# Side-chain replacements in a nanobody against a DUF86 domain-containing protein

Target, a DUF86 domain-containing protein: MVRRESIEERLKELDEIIQELFKYKDTSSDALKRDLSQRWIIERGLIAGASIIFDVSDHILSEEFGFFAESYEESLSGLFEKGVISEELYRQIRGLGGFRNILIHRYTGIDPDLVFENFHRGLKVFPRFAREVLAWMEMA

Starting nanobody (VHH): QLQLVESGGGLVQAGGSLRLSCTASGSTGVAGWFRQGPGKEREFVAVIYSILDFTYYVDSVKGRFTISRDNAKNTLYLQMNSLKSEDTAVYYCAARTSSSIQYAYWGKGTRVTVSS

Co-folded model of the target and the binder:
Amino acid sequence: MVRRESIEERLKELDEIIQELFKYKDTSSDALKRDLSQRWIIERGLIAGASIIFDVSDHILSEEFGFFAESYEESLSGLFEKGVISEELYRQIRGLGGFRNILIHRYTGIDPDLVFENFHRGLKVFPRFAREVLAWMEMA
Amino acid sequence: QLQLVESGGGLVQAGGSLRLSCTASGSTGVAGWFRQGPGKEREFVAVIYSILDFTYYVDSVKGRFTISRDNAKNTLYLQMNSLKSEDTAVYYCAARTSSSIQYAYWGKGTRVTVSS
């Protein structure tokens, strides 16, 4: 009960973030270089979505498996090892923590090509993460 | 108090199709379909979440049944294709909050009979 409530509320927030990011699905790296407001919206959405993914991951690992990850990578590998997410998703989502840290610790000079690349990755992996967690909760 | 009313059940030949509807008196967070066949316990069929419109199905209906919703009408649908005699059952619409595993709200059911 407590674990399901917390997870579903966080995934609802992730869905809202995905919907906002999807408004820019047709953007280009050149558009991100020229449109600072659009770039900031995308960067902030990627930070927020990644943070939700790690919050959900750590909640599942601690509450369901008694496992306390010490890093972002351990959170993701732990979910894969416990069967919560598929190998395909794990391969695509690895490195999300490193990218989130780049966005948080840089105020300027972030490579727009890196933002563009991770934006399109995020559009694929954020929804897939939510779907795989929801499927896992239905099987449990 | 949320109320759910099913419709669309009937008699259909094997291989045929039916579409069930469930009208709710208000919005639902998680809604789905269950069924109870003759002499059997009630079983899960399909669920739809407001989150990403995520759907999940029992294995026996995957690829044949499609759950959907129209939020403007507070209506849940079950499109049932390629019906088999083992799909014969009373079909129930059910809903729950995101905070509960248990489905607290149930319709009265609609009967589906699949003849060979």
């Amino acid at each position: 009960m407590v674990r399901r409530e917390s997870i579903e509320e966080r995934l609802k927030e992730l869905d809202e973030i995905i919907q906002e990011l999807f408004k820019y699905k047709d953007t280009s790296s050149d558009a991100l270089k020229r449109d600072l407001s659009q770039r900031w919206i995308i960067e902030r959405g990627l930070i927020a979505g990644a943070s939700i993914i790690f919050d959900v991951s750590d909640h599942i690992l601690s509450e369901e498996f008694g496992f306390f990850a010490e890093s972002y990578e351990e959170s993701l590998s732990g979910l894969f090892e416990k069967g919560v997410i598929s190998e395909e998703l794990y391969r695509q989502i690895r490195g999300l923590g490193g990218f989130r840290n780049i966005l948080i610790h840089r105020y300027t000079g972030i490579d727009p090509d890196l933002v563009f690349e991770n934006f399109h990755r995020g559009l694929k992996v954020f929804p897939r993460f939510a779907r795989e967690v929801l499927a896992w909760m239905e099987m449990a | 108090q949320l109320q759910l009313v099913e419709s669309g059940g009937g008699l259909v030949q094997a291989g045929g199709s039916l579409r069930l509807s469930c009208t709710a008196s208000g919005s639902t967070g998680v809604a789905g379909w269950f069924r109870q066949g003759p002499g059997k316990e009630r079983e899960f069929v399909a669920v739809i979440y407001s989150i990403l419109d995520f759907t999940y199905y029992v294995d026996s209906v995957k690829g044949r049944f499609t759950i959907s919703r129209d939020n403007a009408k507070n209506t849940l649908y079950l499109q049932m294709n390629s019906l088999k005699s083992e799909d014969t059952a009373v079909y129930y619409c059910a809903a729950r909050t995101s905070s509960s595993i248990q489905y607290a709200y149930w319709g009265k059911g609609t009967r589906v009979t699949v003849s060979s």

Numbering is sequential along each chain and follows no antibody scheme. The target site is helical and draws on two stretches, R4 to I18 and P127 to M139. It mixes nonpolar residues such as L11, L134 and A135 with charged ones such as E8, K12, D15, R131 and E138.

All structures and binding changes are computed, not measured. Each step modifies the baseline, the best design so far, and is compared with it. Residues belong to the binder unless assigned to the target.

## Backbone contacts and the tyrosines

Step 1 applies L52V/S99G to the starting design. L52 rests against target D15 and P127, with a backbone hydrogen bond to the former, while S99 only grazes target E5. Once the pair is introduced, the predicted interaction strengthens, and this variant becomes the baseline. V52 adds packing against target A130 and R131 and a backbone bond to that arginine. The G99 backbone bonds to target E8, and Y49 gains a hydrogen bond to target R4. The shorter valine may seat more closely, and glycine may free its loop to turn, but their contributions are not separated.

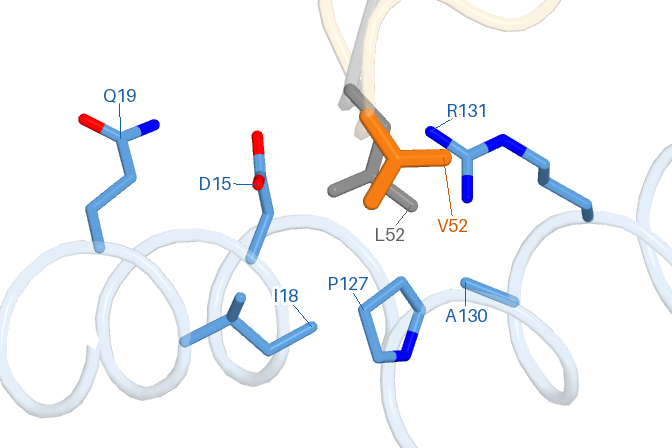
L52V near target D15, P127, A130 and R131, with the old side chain gray, the new one orange and target residues blue. The close-ups each come from a single predicted structure, whose polar contacts are dashed; the text goes by what most predictions agree on, which may be fewer bonds.

Step 2 is V47Y/Y56F. V47 lies at the fringe of target E138, and Y56 packs against target E138 and M139. In the model, the pair appears to compromise binding severely, and no reliable pose emerges. Added bulk at 47 or the missing hydroxyl at 56 could be responsible.

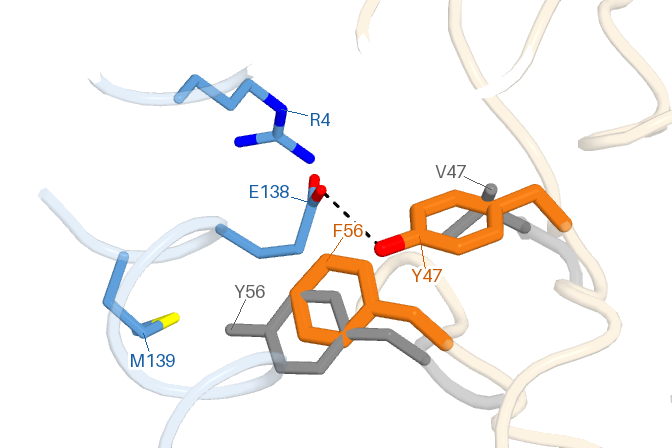
V47Y/Y56F with target R4, E138 and M139.

Step 3 is Y49V/R96N. Y49 hydrogen-bonds to target R4 and E138 and leans on target L134 and E138. R96 forms salt bridges with target E8 and E138, close to the like charge of target R4. These replacements are expected to weaken binding greatly. The binder cannot be placed with confidence, plausibly because valine offers no hydroxyl and asparagine no charge to pair with the glutamates.

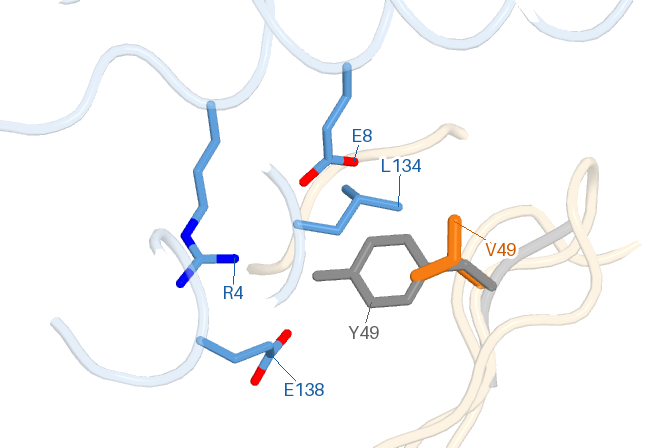
Y49V overlaid on the baseline pose, with target R4, E8, L134 and E138.

Step 4 is V52A/G99S. V52 contacts target D15, P127, A130 and R131, and the G99 backbone bonds to target E8. The pair presumably makes the binder inferior to the baseline. A52 retains the backbone bonds but packs only against target R131, and S99 loses the bond to target E8. I101 now meets target R4, while I51 leaves target E8. Both reduced packing and the lost bond may contribute.

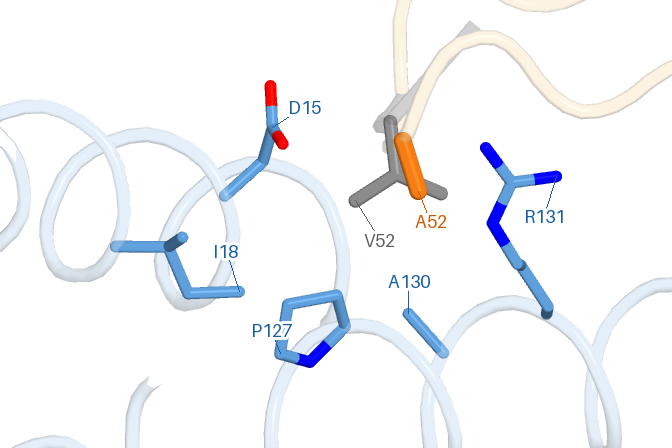
V52A with target D15, P127, A130 and R131.

Step 5 is Y49N/Y56F. Both tyrosines touch target E138, with Y49 also reaching target R4 and L134, and Y56 target M139. Carrying this pair, the nanobody is predicted to be a far weaker binder than the baseline. Its placement is uncertain. Asparagine is probably too short to reproduce the contacts of Y49, although Y56F may share the blame.

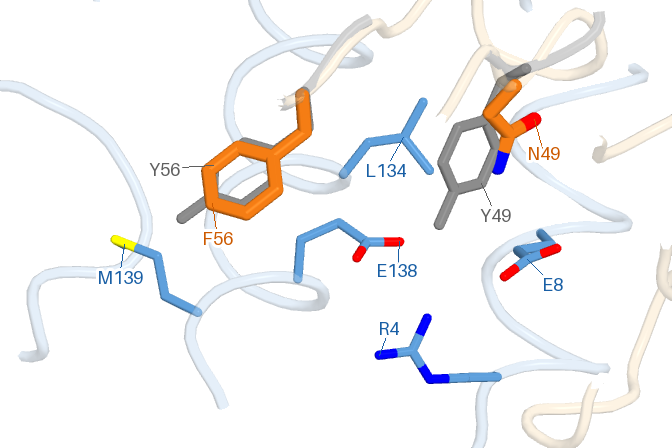
Y49N/Y56F overlaid on the baseline pose, with target R4, L134, E138 and M139.

## The surface around target L134 and K12

Step 6 is F54D, which replaces a ring lying across target R131, L134 and A135. The expectation is that binding weakens sharply. No dependable complex is obtained. Although aspartate could in principle pair with the arginine, it likely costs too much to remove the ring and put a charge against nonpolar surface.

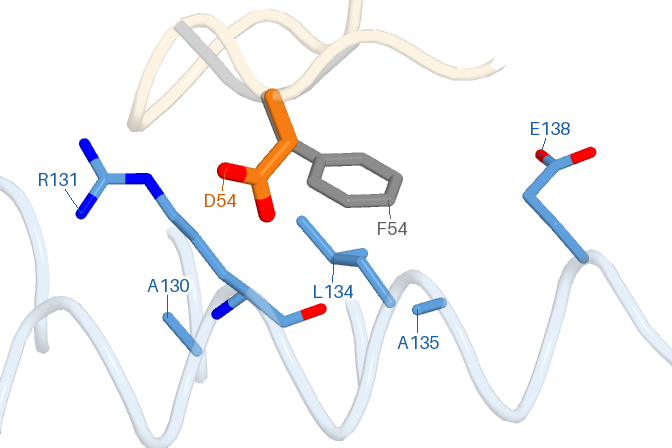
F54D overlaid on the baseline pose, with target R131, L134 and A135.

Step 7 is I51L. I51 sits among target E8, L11, K12 and L134. With leucine in place, the modelled interaction weakens. L51 trades target E8 for target D15, Y49 loses its bond to target R4, and V52 leaves target P127. Since the two side chains are isomers, branching seems to matter, perhaps by altering how neighboring residues settle.

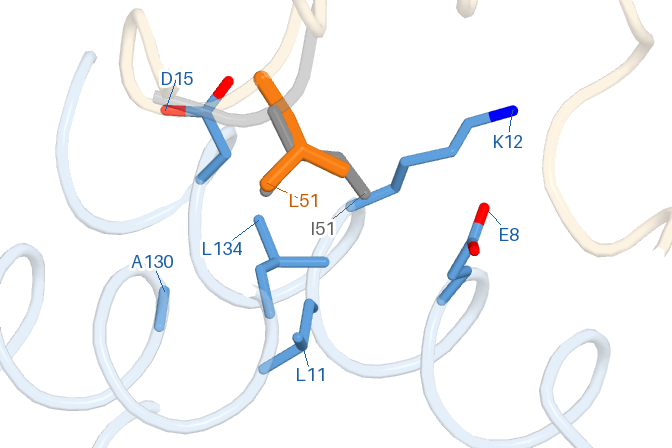
I51L with target E8, L11, K12, D15 and L134.

Step 8 is V52A/S98L. V52 packs against target D15, P127, A130 and R131, and S98 hydrogen-bonds to target E8. By computation, the pair appears roughly neutral, and it is not carried forward. A52 keeps only its backbone bond to target D15, while L98 lies against target K12. A loss at one position may offset a gain at the other.

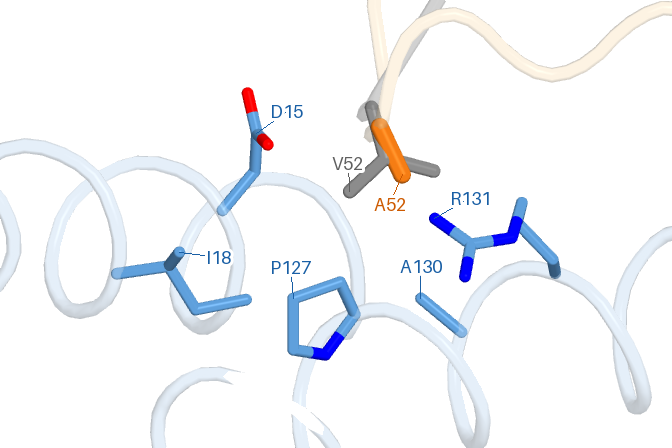
V52A with target D15, I18, P127, A130 and R131.

Step 9 is Y49K/I51M. Both original residues touch target L134; Y49 also bonds to target R4 and E138, and I51 meets target E8, L11 and K12. The replacements are expected to weaken binding greatly, and they yield no trustworthy pose. Flexible chains may substitute poorly for a ring and a compact branched residue.

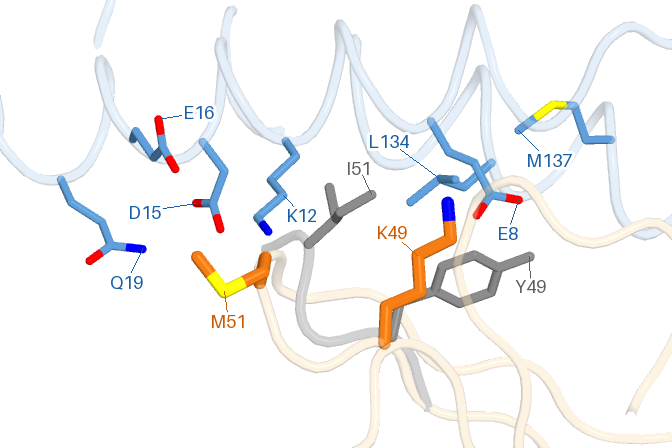
Y49K/I51M overlaid on the baseline pose, with target E8, K12, D15 and L134.

Step 10 is I51D/Y56K. I51 contacts target E8, L11, K12 and L134, and Y56 target E138 and M139. In predicted binding, the variant is far inferior to the baseline, with no well-defined placement. Burying aspartate beside the target leucines is a likely penalty, though the lysine's effect cannot be separated from it.

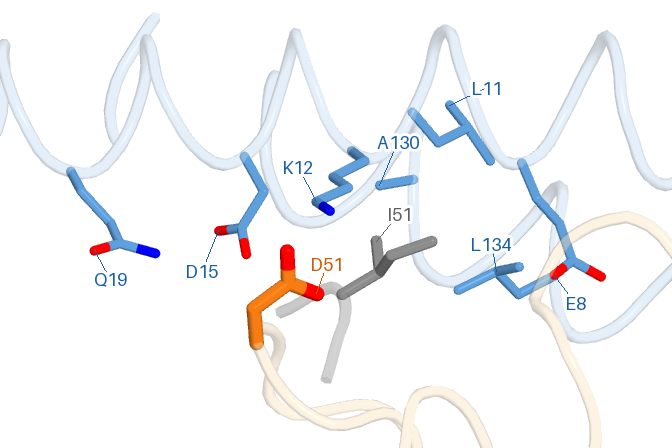
I51D overlaid on the baseline pose, with target E8, L11, K12 and L134.

## The flanks near target M139, E8 and R131

Step 11 is Y56L/S98L. Y56 rests on target E138 and M139, and S98 hydrogen-bonds to target E8. Carrying both leucines, the nanobody is predicted to be a stronger binder, and it becomes the baseline. L56 keeps the same partners, while L98 packs against target E8 and K12, probably along their aliphatic stems. Y49 gains a hydrogen bond to target E8, I51 shifts from target E8 to D15, and V52 leaves target P127. This step alone cannot apportion the gain.

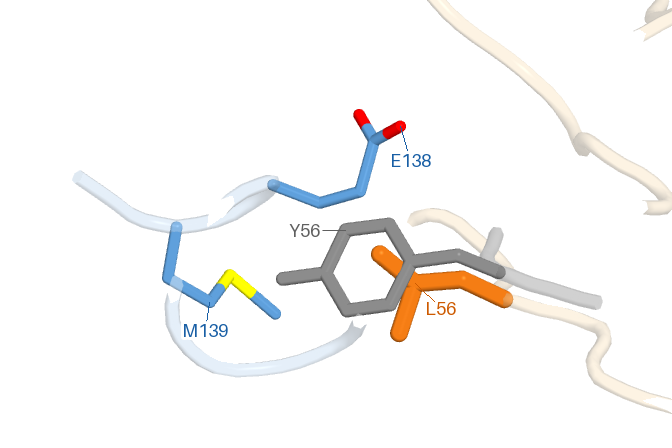
Y56L with target E138 and M139.

Step 12 is D53F/G99S. D53 only brushes target R131, and the G99 backbone bonds to target E8. The expectation is that the pair weakens binding drastically. No reliable pose is available to explain this. Serine may disfavor a loop shape open to glycine, consistent with step 4, or the new ring may fit poorly.

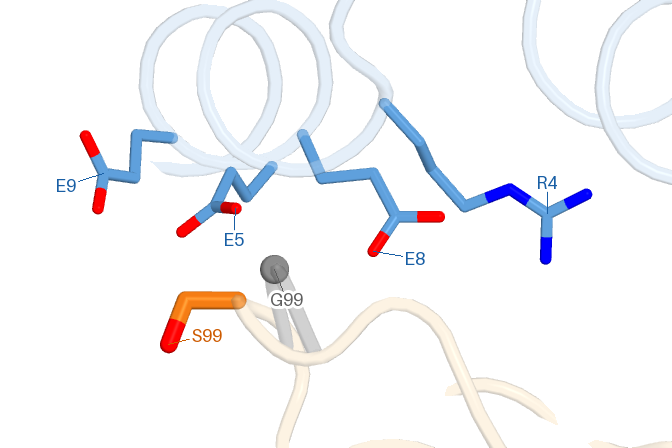
G99S with target R4, E5, E8 and E9.

Step 13 is L56Y, returning tyrosine to the position where leucine touches target E138 and M139. Once it is introduced, the computed interaction strengthens, and the variant becomes the baseline. Y56 keeps those contacts and also reaches target A135, suggesting that the ring covers this helix more fully. The gain in step 11 therefore presumably comes from S98L.

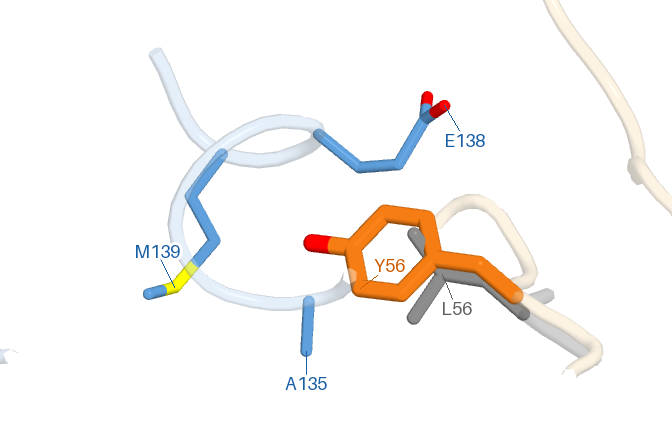
L56Y with target A135, E138 and M139.

Step 14 is D53S/T97E. D53 has marginal contact with target R131, and T97 has no persistent partner. The pair appears about neutral for predicted binding, so the baseline stands. S53 remains marginal and E97 makes no lasting contact, which probably explains the tolerance.

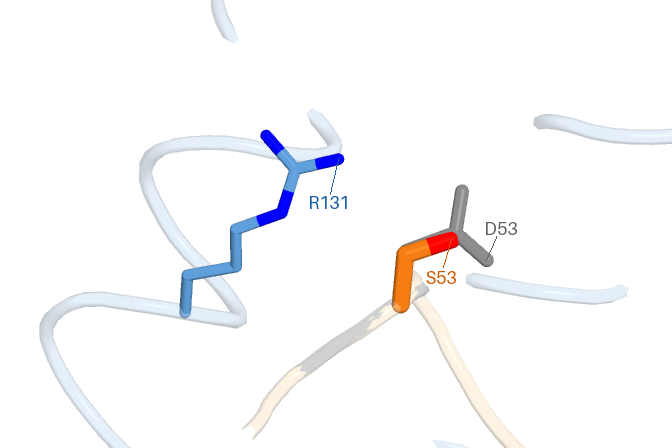
D53S with target R131.

Step 15 is Y56R/R96N. Y56 covers target A135, E138 and M139, while R96 forms a salt bridge with target E8 near target R4. The replacements are expected to weaken binding greatly. The binder adopts a different pose, in which R56 forms salt bridges with target E8 and E138, and N96 hydrogen-bonds to target E16. These pairings apparently cannot make up for the original arrangement.

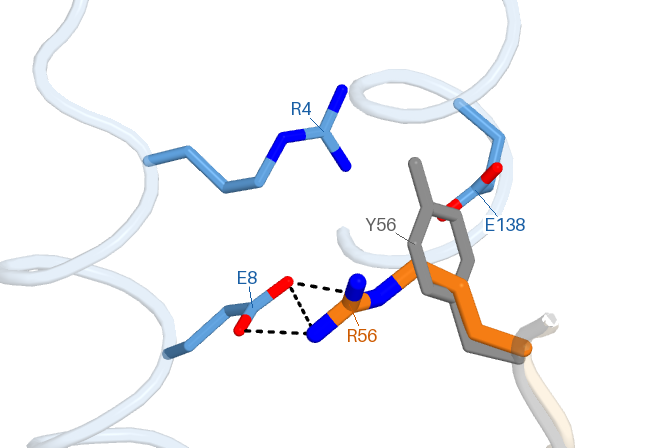
Y56R with target R4, E8 and E138, the baseline binder overlaid on the variant's pose.

## The interface as a whole

The best design is that of step 13, which carries L52V/S98L/S99G and is predicted to bind far better than the start.

Its sequence: QLQLVESGGGLVQAGGSLRLSCTASGSTGVAGWFRQGPGKEREFVAVIYSIVDFTYYVDSVKGRFTISRDNAKNTLYLQMNSLKSEDTAVYYCAARTLGSIQYAYWGKGTRVTVSS

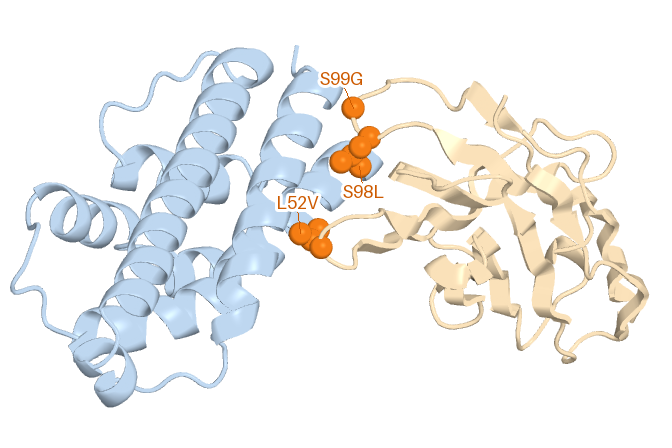
The final complex, with the target pale blue, the binder pale orange and side chains that differ from the start as orange spheres.

The predictions favor a nonpolar center over target L134, surrounded by polar contacts. Single replacements support isoleucine over leucine at 51, phenylalanine over aspartate at 54, and tyrosine over leucine at 56. Leucine is preferred to serine at 98, against target E8 and K12.

Evidence from paired replacements is less direct. It favors Y49 for hydrogen bonds to target R4, E8 and E138, V52 for packing between target D15 and R131, R96 for its salt bridge with target E8, and G99 for a backbone bond to the same glutamate. Positions 53 and 97 tolerate the polar pair tested. The predictions argue against putting charges at 49, 51, 54 or 56 and, more tentatively, against bulky rings at 47 or 53 and removal of either interface tyrosine's hydroxyl.